# Nanobody design review: an ABM domain-containing protein from Actinomycetes

Target, the ABM domain-containing protein: MITEHALLTVLPGREAEFETAFGQARAIIAAMPGFRELTLSRSIEAPGTYLLLVGWDRLEDHTVGFRQSPEYQRWKALLHHFYDPFPDVTHFRRVY

Starting nanobody, numbered sequentially: EVQLVESGGGLVQAGGSLRLSCVASGIGANLDLMAWYRQPPGNERDWVATIGIGWTGYADSVKGRFTVSRDNAKNTLYLQMNSLEPEDTATYYCWDILKDIWGQGTLVTVSS

Here is the predicted structure of the unmutated complex.
Amino acid sequence: MITEHALLTVLPGREAEFETAFGQARAIIAAMPGFRELTLSRSIEAPGTYLLLVGWDRLEDHTVGFRQSPEYQRWKALLHHFYDPFPDVTHFRRVY
Amino acid sequence: EVQLVESGGGLVQAGGSLRLSCVASGIGANLDLMAWYRQPPGNERDWVATIGIGWTGYADSVKGRFTVSRDNAKNTLYLQMNSLEPEDTATYYCWDILKDIWGQGTLVTVSS
């Protein structure tokens, strides 16, 4: 299983709106081939920052399957305008 | 089947205003998650604004000048465009995000 990881820095004052929009967007990514799980967590120390973790069967299910899909364009339209700066996305292979 | 029809485009002088409309029709039509895009001549479509339930988002280039809104009783999405500049010249499209349905577009031309 591959874990997609991003720290999302949300525009100050837009956090509640972001959480609402994210709730609306979850179904888009959850319907994708190879999707396993998703958590979104808000930082305690820096409340404008969120931790996004997405589980995928394979790296390509995220980097090619989702990223090149029509669903990704919908995901972007709902969520990307909330971020400043735009997040770095990294991937991890589960060990334990 | 849902259809979207934009209107309200036209020729306007720089500094002017226009209000675009997007009427949604058909079974299952709703305006819960909608966006405006624009396509300048010879270029790709650029995001302008998105409206969801309880929130809106704007491109930096239009923030403070454009306002997206909707009237659910009329199944109509609006884009109020103020302080128009020649760079705003484009074909404007509405988009139903969840259904992935686009309108046919309405042309806005801003003359200097």

All structures and binding effects here are computed, and would need confirming by experiment.

## The CDR2 and CDR3 contacts

Step 1 changes the binder's isoleucine 53 to serine and glycine 54 to tyrosine. What this does is sharply reduce predicted binding. In the parent, Ile53 only grazes target Thr20 and Gln24, and Gly54 grazes target Glu17; the variant cannot be placed reliably. Such light contacts do not explain the loss, though CDR2 may need glycine's backbone freedom.

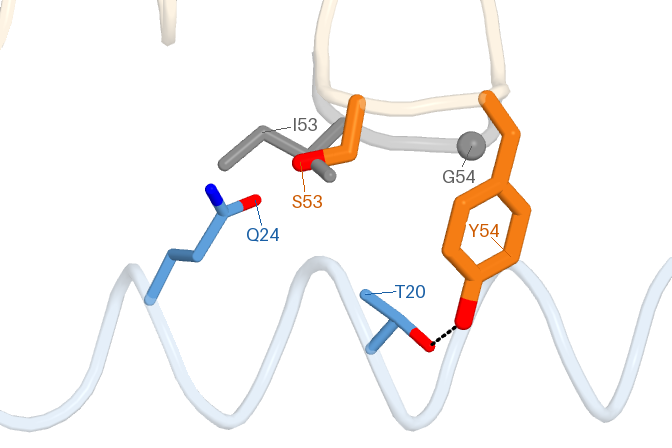
Isoleucine 53 to serine and glycine 54 to tyrosine near target Thr20 and Gln24, with old side chains gray, new ones orange and the target blue. Here and below, any dashes link polar atoms that lie close in one sampled model; the description keeps to bonds found in a majority of the models.

Step 2 changes tryptophan 55 to arginine and isoleucine 97 to valine. Following these replacements, the target is expected to be bound far more weakly. The parent's Trp55 lies against target Glu17, Thr20, Ala21, Leu78, His81 and Phe82 and hydrogen-bonds to Gln24, while its Ile97 meets target Arg74 and Leu78. No dependable complex emerges, plausibly because charged arginine suits the largely nonpolar site poorly, although the shorter valine may contribute.

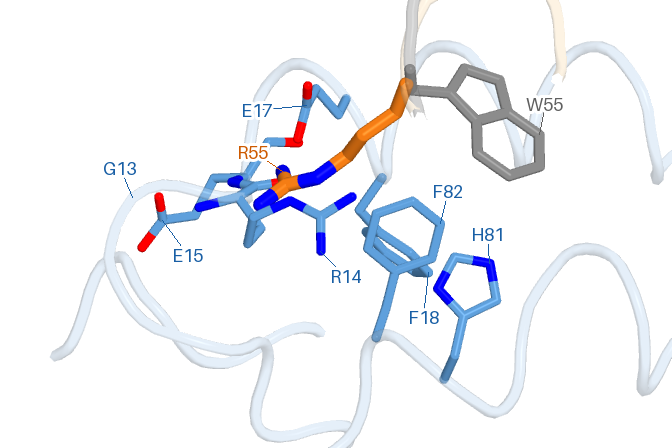
Tryptophan 55 to arginine, overlaid on the parent's pose near target Arg14, Glu17, His81 and Phe82.

Step 3 changes leucine 98 to tyrosine and aspartate 100 to glycine. This variant should, by prediction, bind more tightly, and it becomes the parent. Leu98 touched target Ile28 and bonded through its backbone to Arg74; Tyr98 keeps the Ile28 contact and hydrogen-bonds to the target's Gln24 backbone. Gly100 brushes target Arg74, where aspartate had no steady contact, and binder Thr50 gains packing against target Ala77. Tyrosine's reach and hydroxyl may help, but either replacement could be responsible.

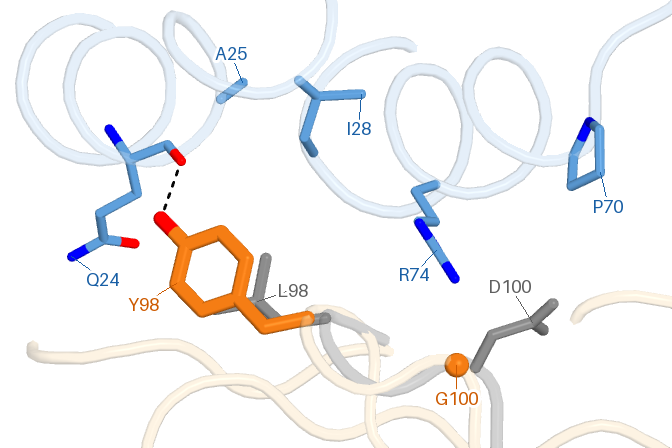
Leucine 98 to tyrosine and aspartate 100 to glycine, with target Gln24, Ile28 and Arg74.

Step 4 changes isoleucine 53 to phenylalanine and isoleucine 97 to threonine. Relative to the parent, the pair is predicted to bind far worse, and its position on the target is uncertain. Threonine puts a hydroxyl where Ile97 packed against target Arg74 and Leu78, which may weaken a nonpolar contact. Phenylalanine adds bulk at a position that hardly met the target.

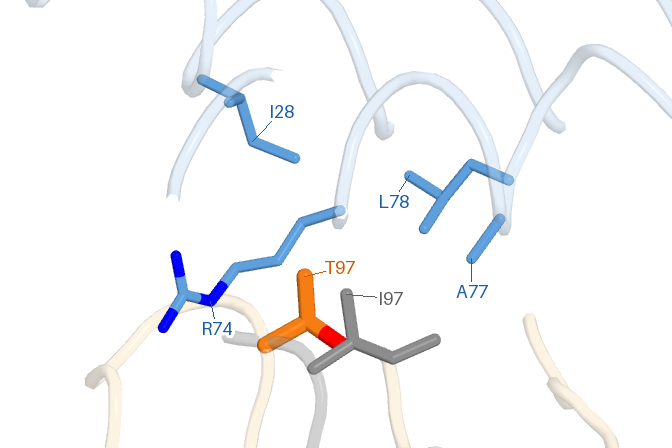
Isoleucine 97 to threonine, with target Ile28, Arg74, Ala77 and Leu78.

Step 5 changes isoleucine 97 to serine and tyrosine 98 to leucine. When these enter the parent, computed binding declines steeply, leaving no trustworthy pose. Serine is probably too small and polar to cover target Leu78, and leucine lacks the hydroxyl that can reach the target's Gln24 backbone.

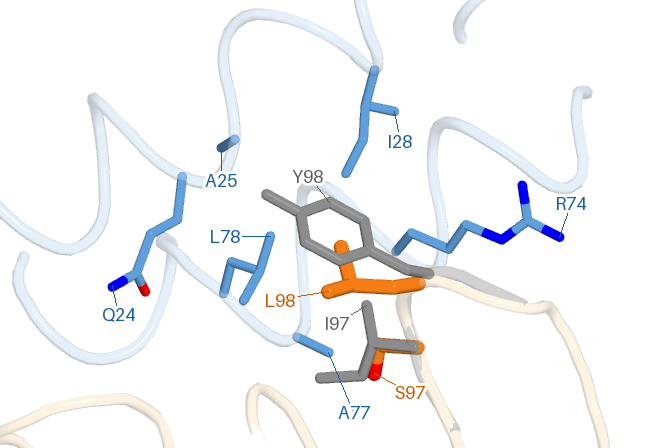
Isoleucine 97 to serine and tyrosine 98 to leucine, overlaid on the parent's pose near target Gln24, Ile28, Arg74 and Leu78.

Step 6 changes threonine 56 to leucine and glycine 57 to serine. The effect is a large cut in predicted binding. The parent's Thr56 backbone hydrogen-bonds to target Arg14, and its Gly57 skims target His81; the variant's contacts cannot be assigned. Neither old contact involves much side-chain packing, so an altered CDR2 shape is one possible cause.

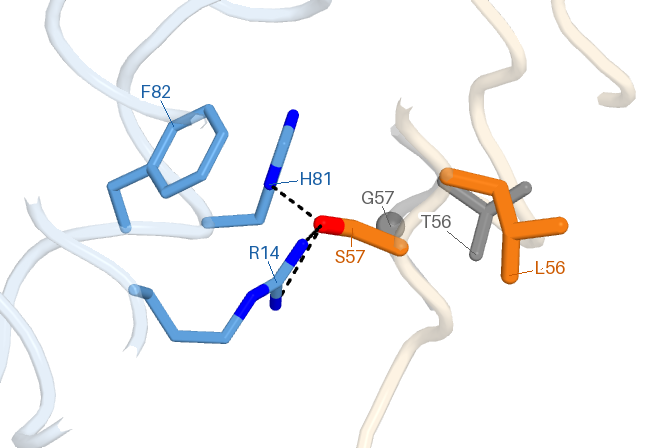
Threonine 56 to leucine and glycine 57 to serine, with target Arg14, His81 and Phe82.

Step 7 changes tryptophan 55 to lysine and tyrosine 98 to leucine. After these replacements, the target is expected to be held far less well. Both parent rings hydrogen-bond to target Gln24, and Trp55 also covers target Ala21, Leu78 and Phe82. The variant finds no convincing fit, perhaps because a flexible, charged lysine cannot stand in for the broad indole, though the tyrosine is lost too.

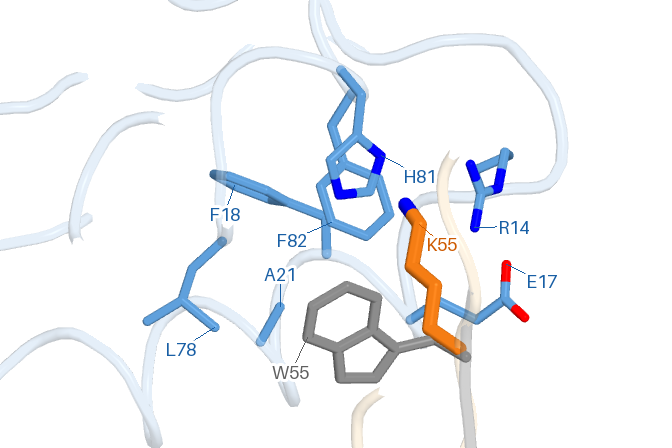
Tryptophan 55 to lysine, overlaid on the parent's pose near target Glu17, Ala21, Leu78 and Phe82.

## Around target Leu78 and Arg74

Step 8 changes the binder's leucine 33 to tyrosine and glycine 54 to serine. The variant is predicted to bind much less tightly than the parent, with no reliable placement. Leu33, in CDR1, rests against target Gln24 and Leu78, where tyrosine may be too large. Losing Gly54, which only grazed target Glu17, could also strain CDR2.

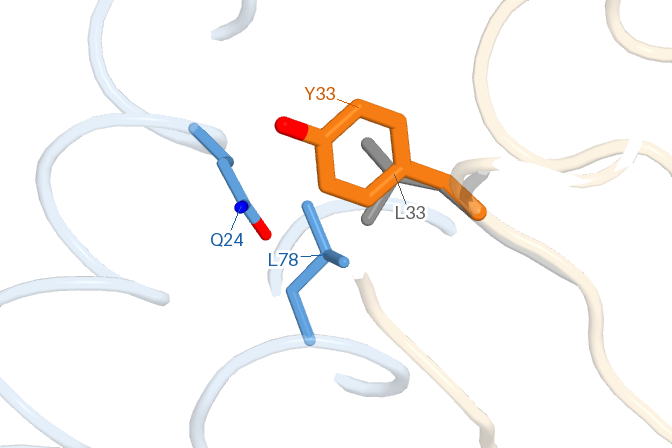
Leucine 33 to tyrosine, overlaid on the parent's pose near target Gln24 and Leu78.

Step 9 changes glycine 57 to lysine and isoleucine 97 to tryptophan. Compared with the parent, modelled binding is far worse. Gly57 sat lightly against target His81, while Ile97 packed against target Arg74 and Leu78. Both replacements add considerable bulk, so crowding is a reasonable guess, but the new complex is too uncertain to show it.

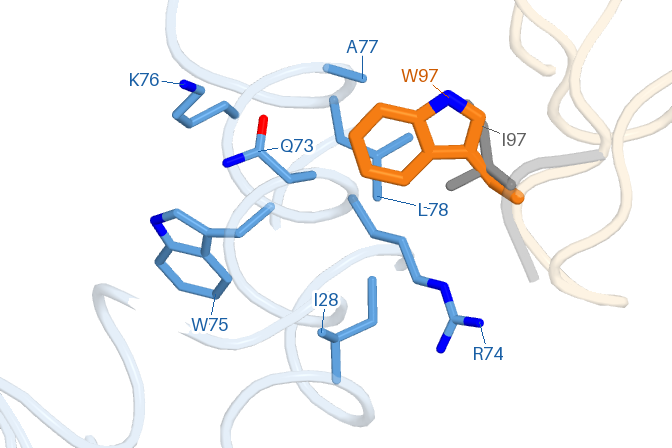
Isoleucine 97 to tryptophan, overlaid on the parent's pose near target Arg74, Ala77 and Leu78.

Step 10 changes leucine 33 to isoleucine and tyrosine 98 to isoleucine. When both are introduced, predicted binding falls a long way, and no clear pose remains. Ile33 keeps the size and nonpolar character of the leucine that met target Gln24 and Leu78. Ile98 is the bigger chemical change, since its side chain cannot hydrogen-bond to the target's Gln24 backbone.

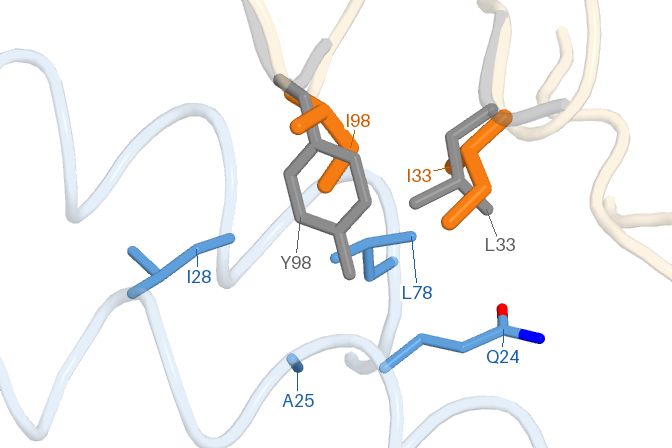
Leucine 33 to isoleucine and tyrosine 98 to isoleucine, with target Gln24, Ile28 and Leu78.

Step 11 changes leucine 31 to threonine and tryptophan 95 to glutamine. What the pair does is boost predicted binding, and both are carried forward. Binder position 31 has no steady target contact before or after. Trp95 packed against target Gln73 and Arg74, whereas Gln95 only brushes Arg74. The contacts do not explain the gain, but the large ring appears dispensable beside these polar residues.

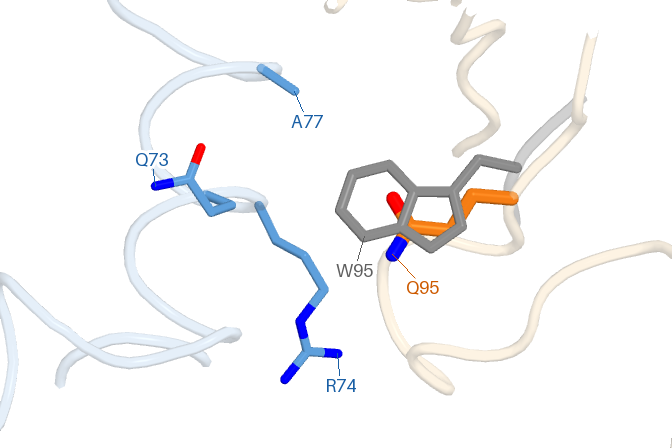
Tryptophan 95 to glutamine, with target Gln73, Arg74 and Ala77.

Step 12 changes leucine 33 to isoleucine and isoleucine 97 to leucine. Following this exchange, the target is expected to be bound better, and the variant becomes the parent. Ile33 retains the contacts with target Gln24 and Leu78. Leu97 keeps the backbone bond to target Arg74 and the packing against Arg74 and Leu78, and adds Ala77. The binder's Ile53 backbone also gains a hydrogen bond to target Gln24. Only branching changes, which suggests a closer fit of shapes. Ile33 is tolerated here, making Ile98 the likelier problem in step 10.

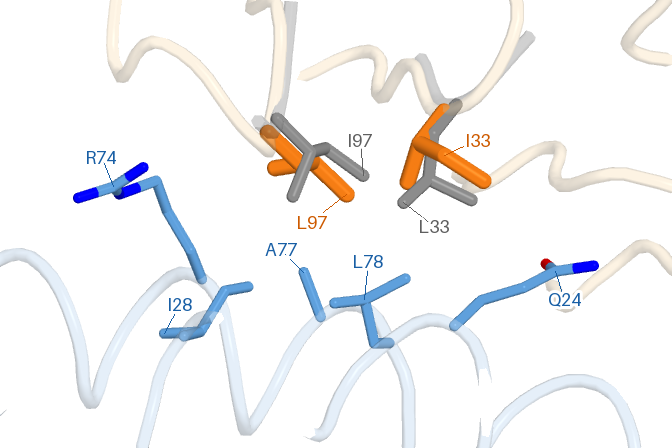
Leucine 33 to isoleucine and isoleucine 97 to leucine, with target Gln24, Arg74, Ala77 and Leu78.

## Around target Gln24 and His81

Step 13 changes the binder's glycine 52 to glutamine and glycine 57 to glutamate. This variant should bind far less tightly, according to the prediction, and has no well-defined pose. The glycines lightly touched target Gln24 and His81, respectively. Longer side chains may lack room there, or may disturb the CDR2 backbone around Trp55.

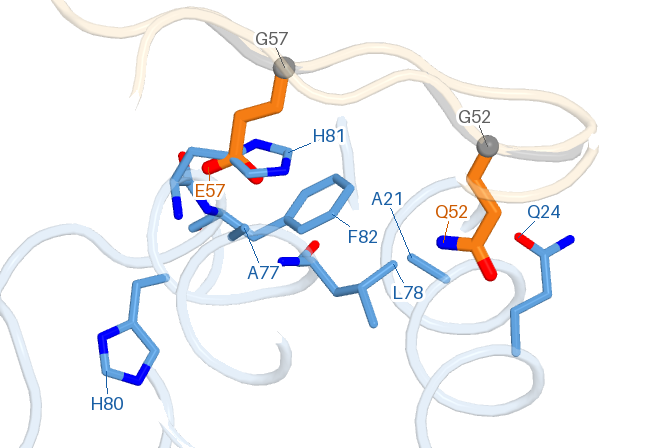
Glycine 52 to glutamine and glycine 57 to glutamate, overlaid on the parent's pose near target Gln24, Leu78 and His81.

Step 14 changes tyrosine 98 to leucine and glycine 100 to aspartate. Relative to the parent, this reversal of step 3 is predicted to bind worse. In this parent, Tyr98 both packs against target Gln24 and bonds to its backbone. Leu98 meets target Ile28 instead, keeping the backbone bond to Arg74. Asp100 packs against target Arg74, which glycine only grazed, yet binder Ile33 loses target Leu78 and binder Ile53 loses its bond to Gln24. The parent's pair may therefore help seat the other loops.

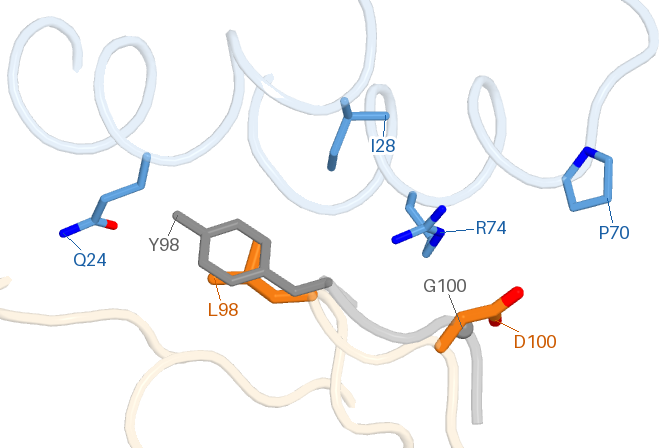
Tyrosine 98 to leucine and glycine 100 to aspartate, with target Gln24, Ile28 and Arg74.

Step 15 changes glutamine 95 to proline and tyrosine 98 to asparagine. With these in the parent, computed binding drops heavily and the placement becomes unreliable. Gln95 by now packs against target Arg74, and proline could distort the base of CDR3. Asparagine can hydrogen-bond, but probably lacks tyrosine's reach toward target Gln24.

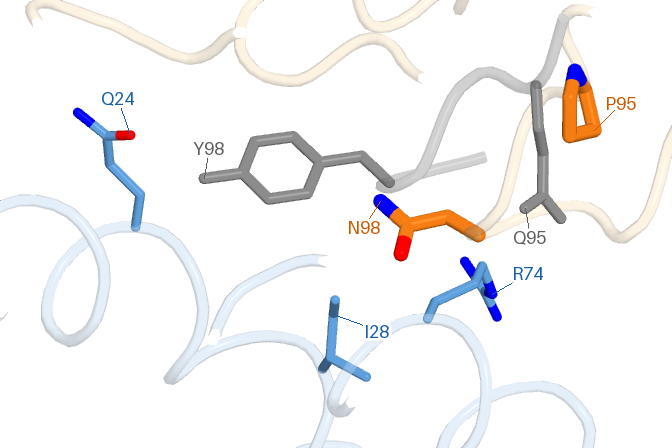
Glutamine 95 to proline and tyrosine 98 to asparagine, overlaid on the parent's pose near target Gln24, Ile28 and Arg74.

Step 16 changes tryptophan 55 to isoleucine and tyrosine 98 to valine. What this does is greatly weaken predicted binding. Ile55 touches target Glu17, Thr20 and Ala21 but loses Leu78, His81, Phe82 and the Gln24 hydrogen bond. Val98 keeps only the backbone bond to target Arg74. Nonpolar character alone seems insufficient to replace the two rings.

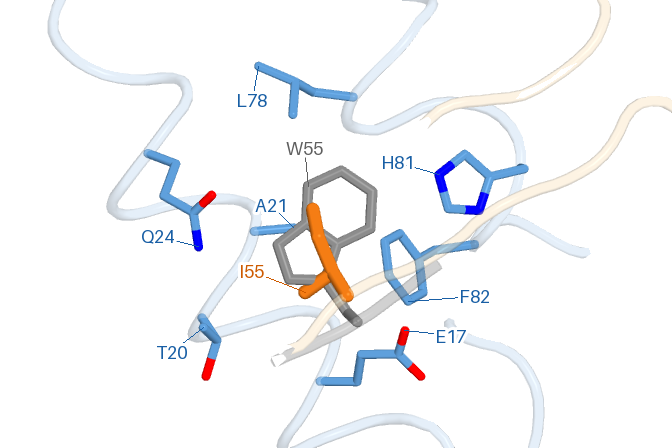
Tryptophan 55 to isoleucine, with target Glu17, Ala21, Gln24, Leu78, His81 and Phe82.

Step 17 changes glycine 57 to asparagine and tyrosine 98 to serine. Following these replacements, the target is expected to be bound far worse. Asn57 hydrogen-bonds to target Arg14 and packs against His81, which glycine only skimmed, but binder Trp55 loses its own His81 contact. Ser98 gives up target Gln24 and merely grazes Arg74, and binder Ile53 loses its Gln24 bond. The new contacts apparently do not repay these losses.

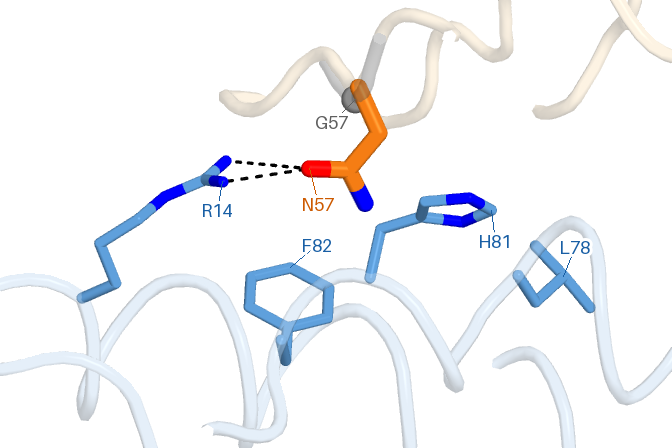
Glycine 57 to asparagine, with target Arg14, Leu78, His81 and Phe82.

## The whole interface

The best design comes from step 12 and is predicted to bind far better than the start, with a confidently modelled interface. It carries Thr31, Ile33, Gln95, Leu97, Tyr98 and Gly100.

Final nanobody: EVQLVESGGGLVQAGGSLRLSCVASGIGANTDIMAWYRQPPGNERDWVATIGIGWTGYADSVKGRFTVSRDNAKNTLYLQMNSLEPEDTATYYCQDLYKGIWGQGTLVTVSS

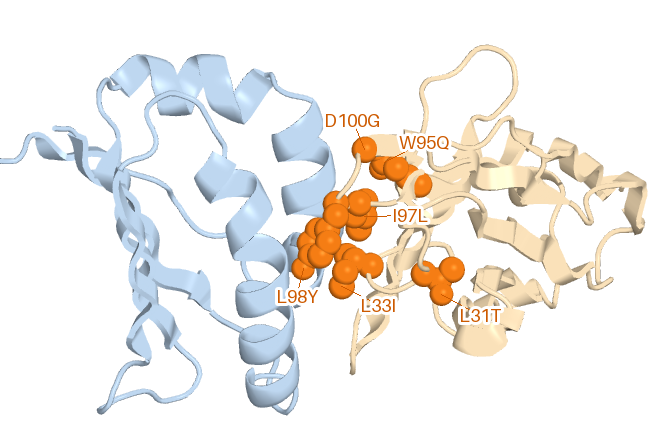
The final complex, with the target pale blue, the binder pale orange and side chains that differ from the start as orange spheres.

Because replacements came in pairs, preferences at single positions are inferences. The predictions favor two aromatic binder residues that can also hydrogen-bond: Trp55, spanning target Ala21, Leu78, His81 and Phe82 while bonding to Gln24, and Tyr98, reaching the target's Gln24 backbone, with Gly100 as its companion. They favor medium aliphatic side chains over target Leu78, with Ile33 and Leu97 the best pairing tried, while position 95 needs no ring. Binder Trp47 and Thr50, never varied, supply contacts around target Ala77, and the binder's backbone bonds to target Arg14, Gln24 and Arg74.

The predictions disfavor variants with charged or smaller residues at binder position 55, polar, smaller or much larger ones at 97, tyrosine at 33, proline at 95, or no ring at 98. They also favor leaving CDR2 intact, glycines included: every variant altering positions 52 to 57 is computed to bind far worse.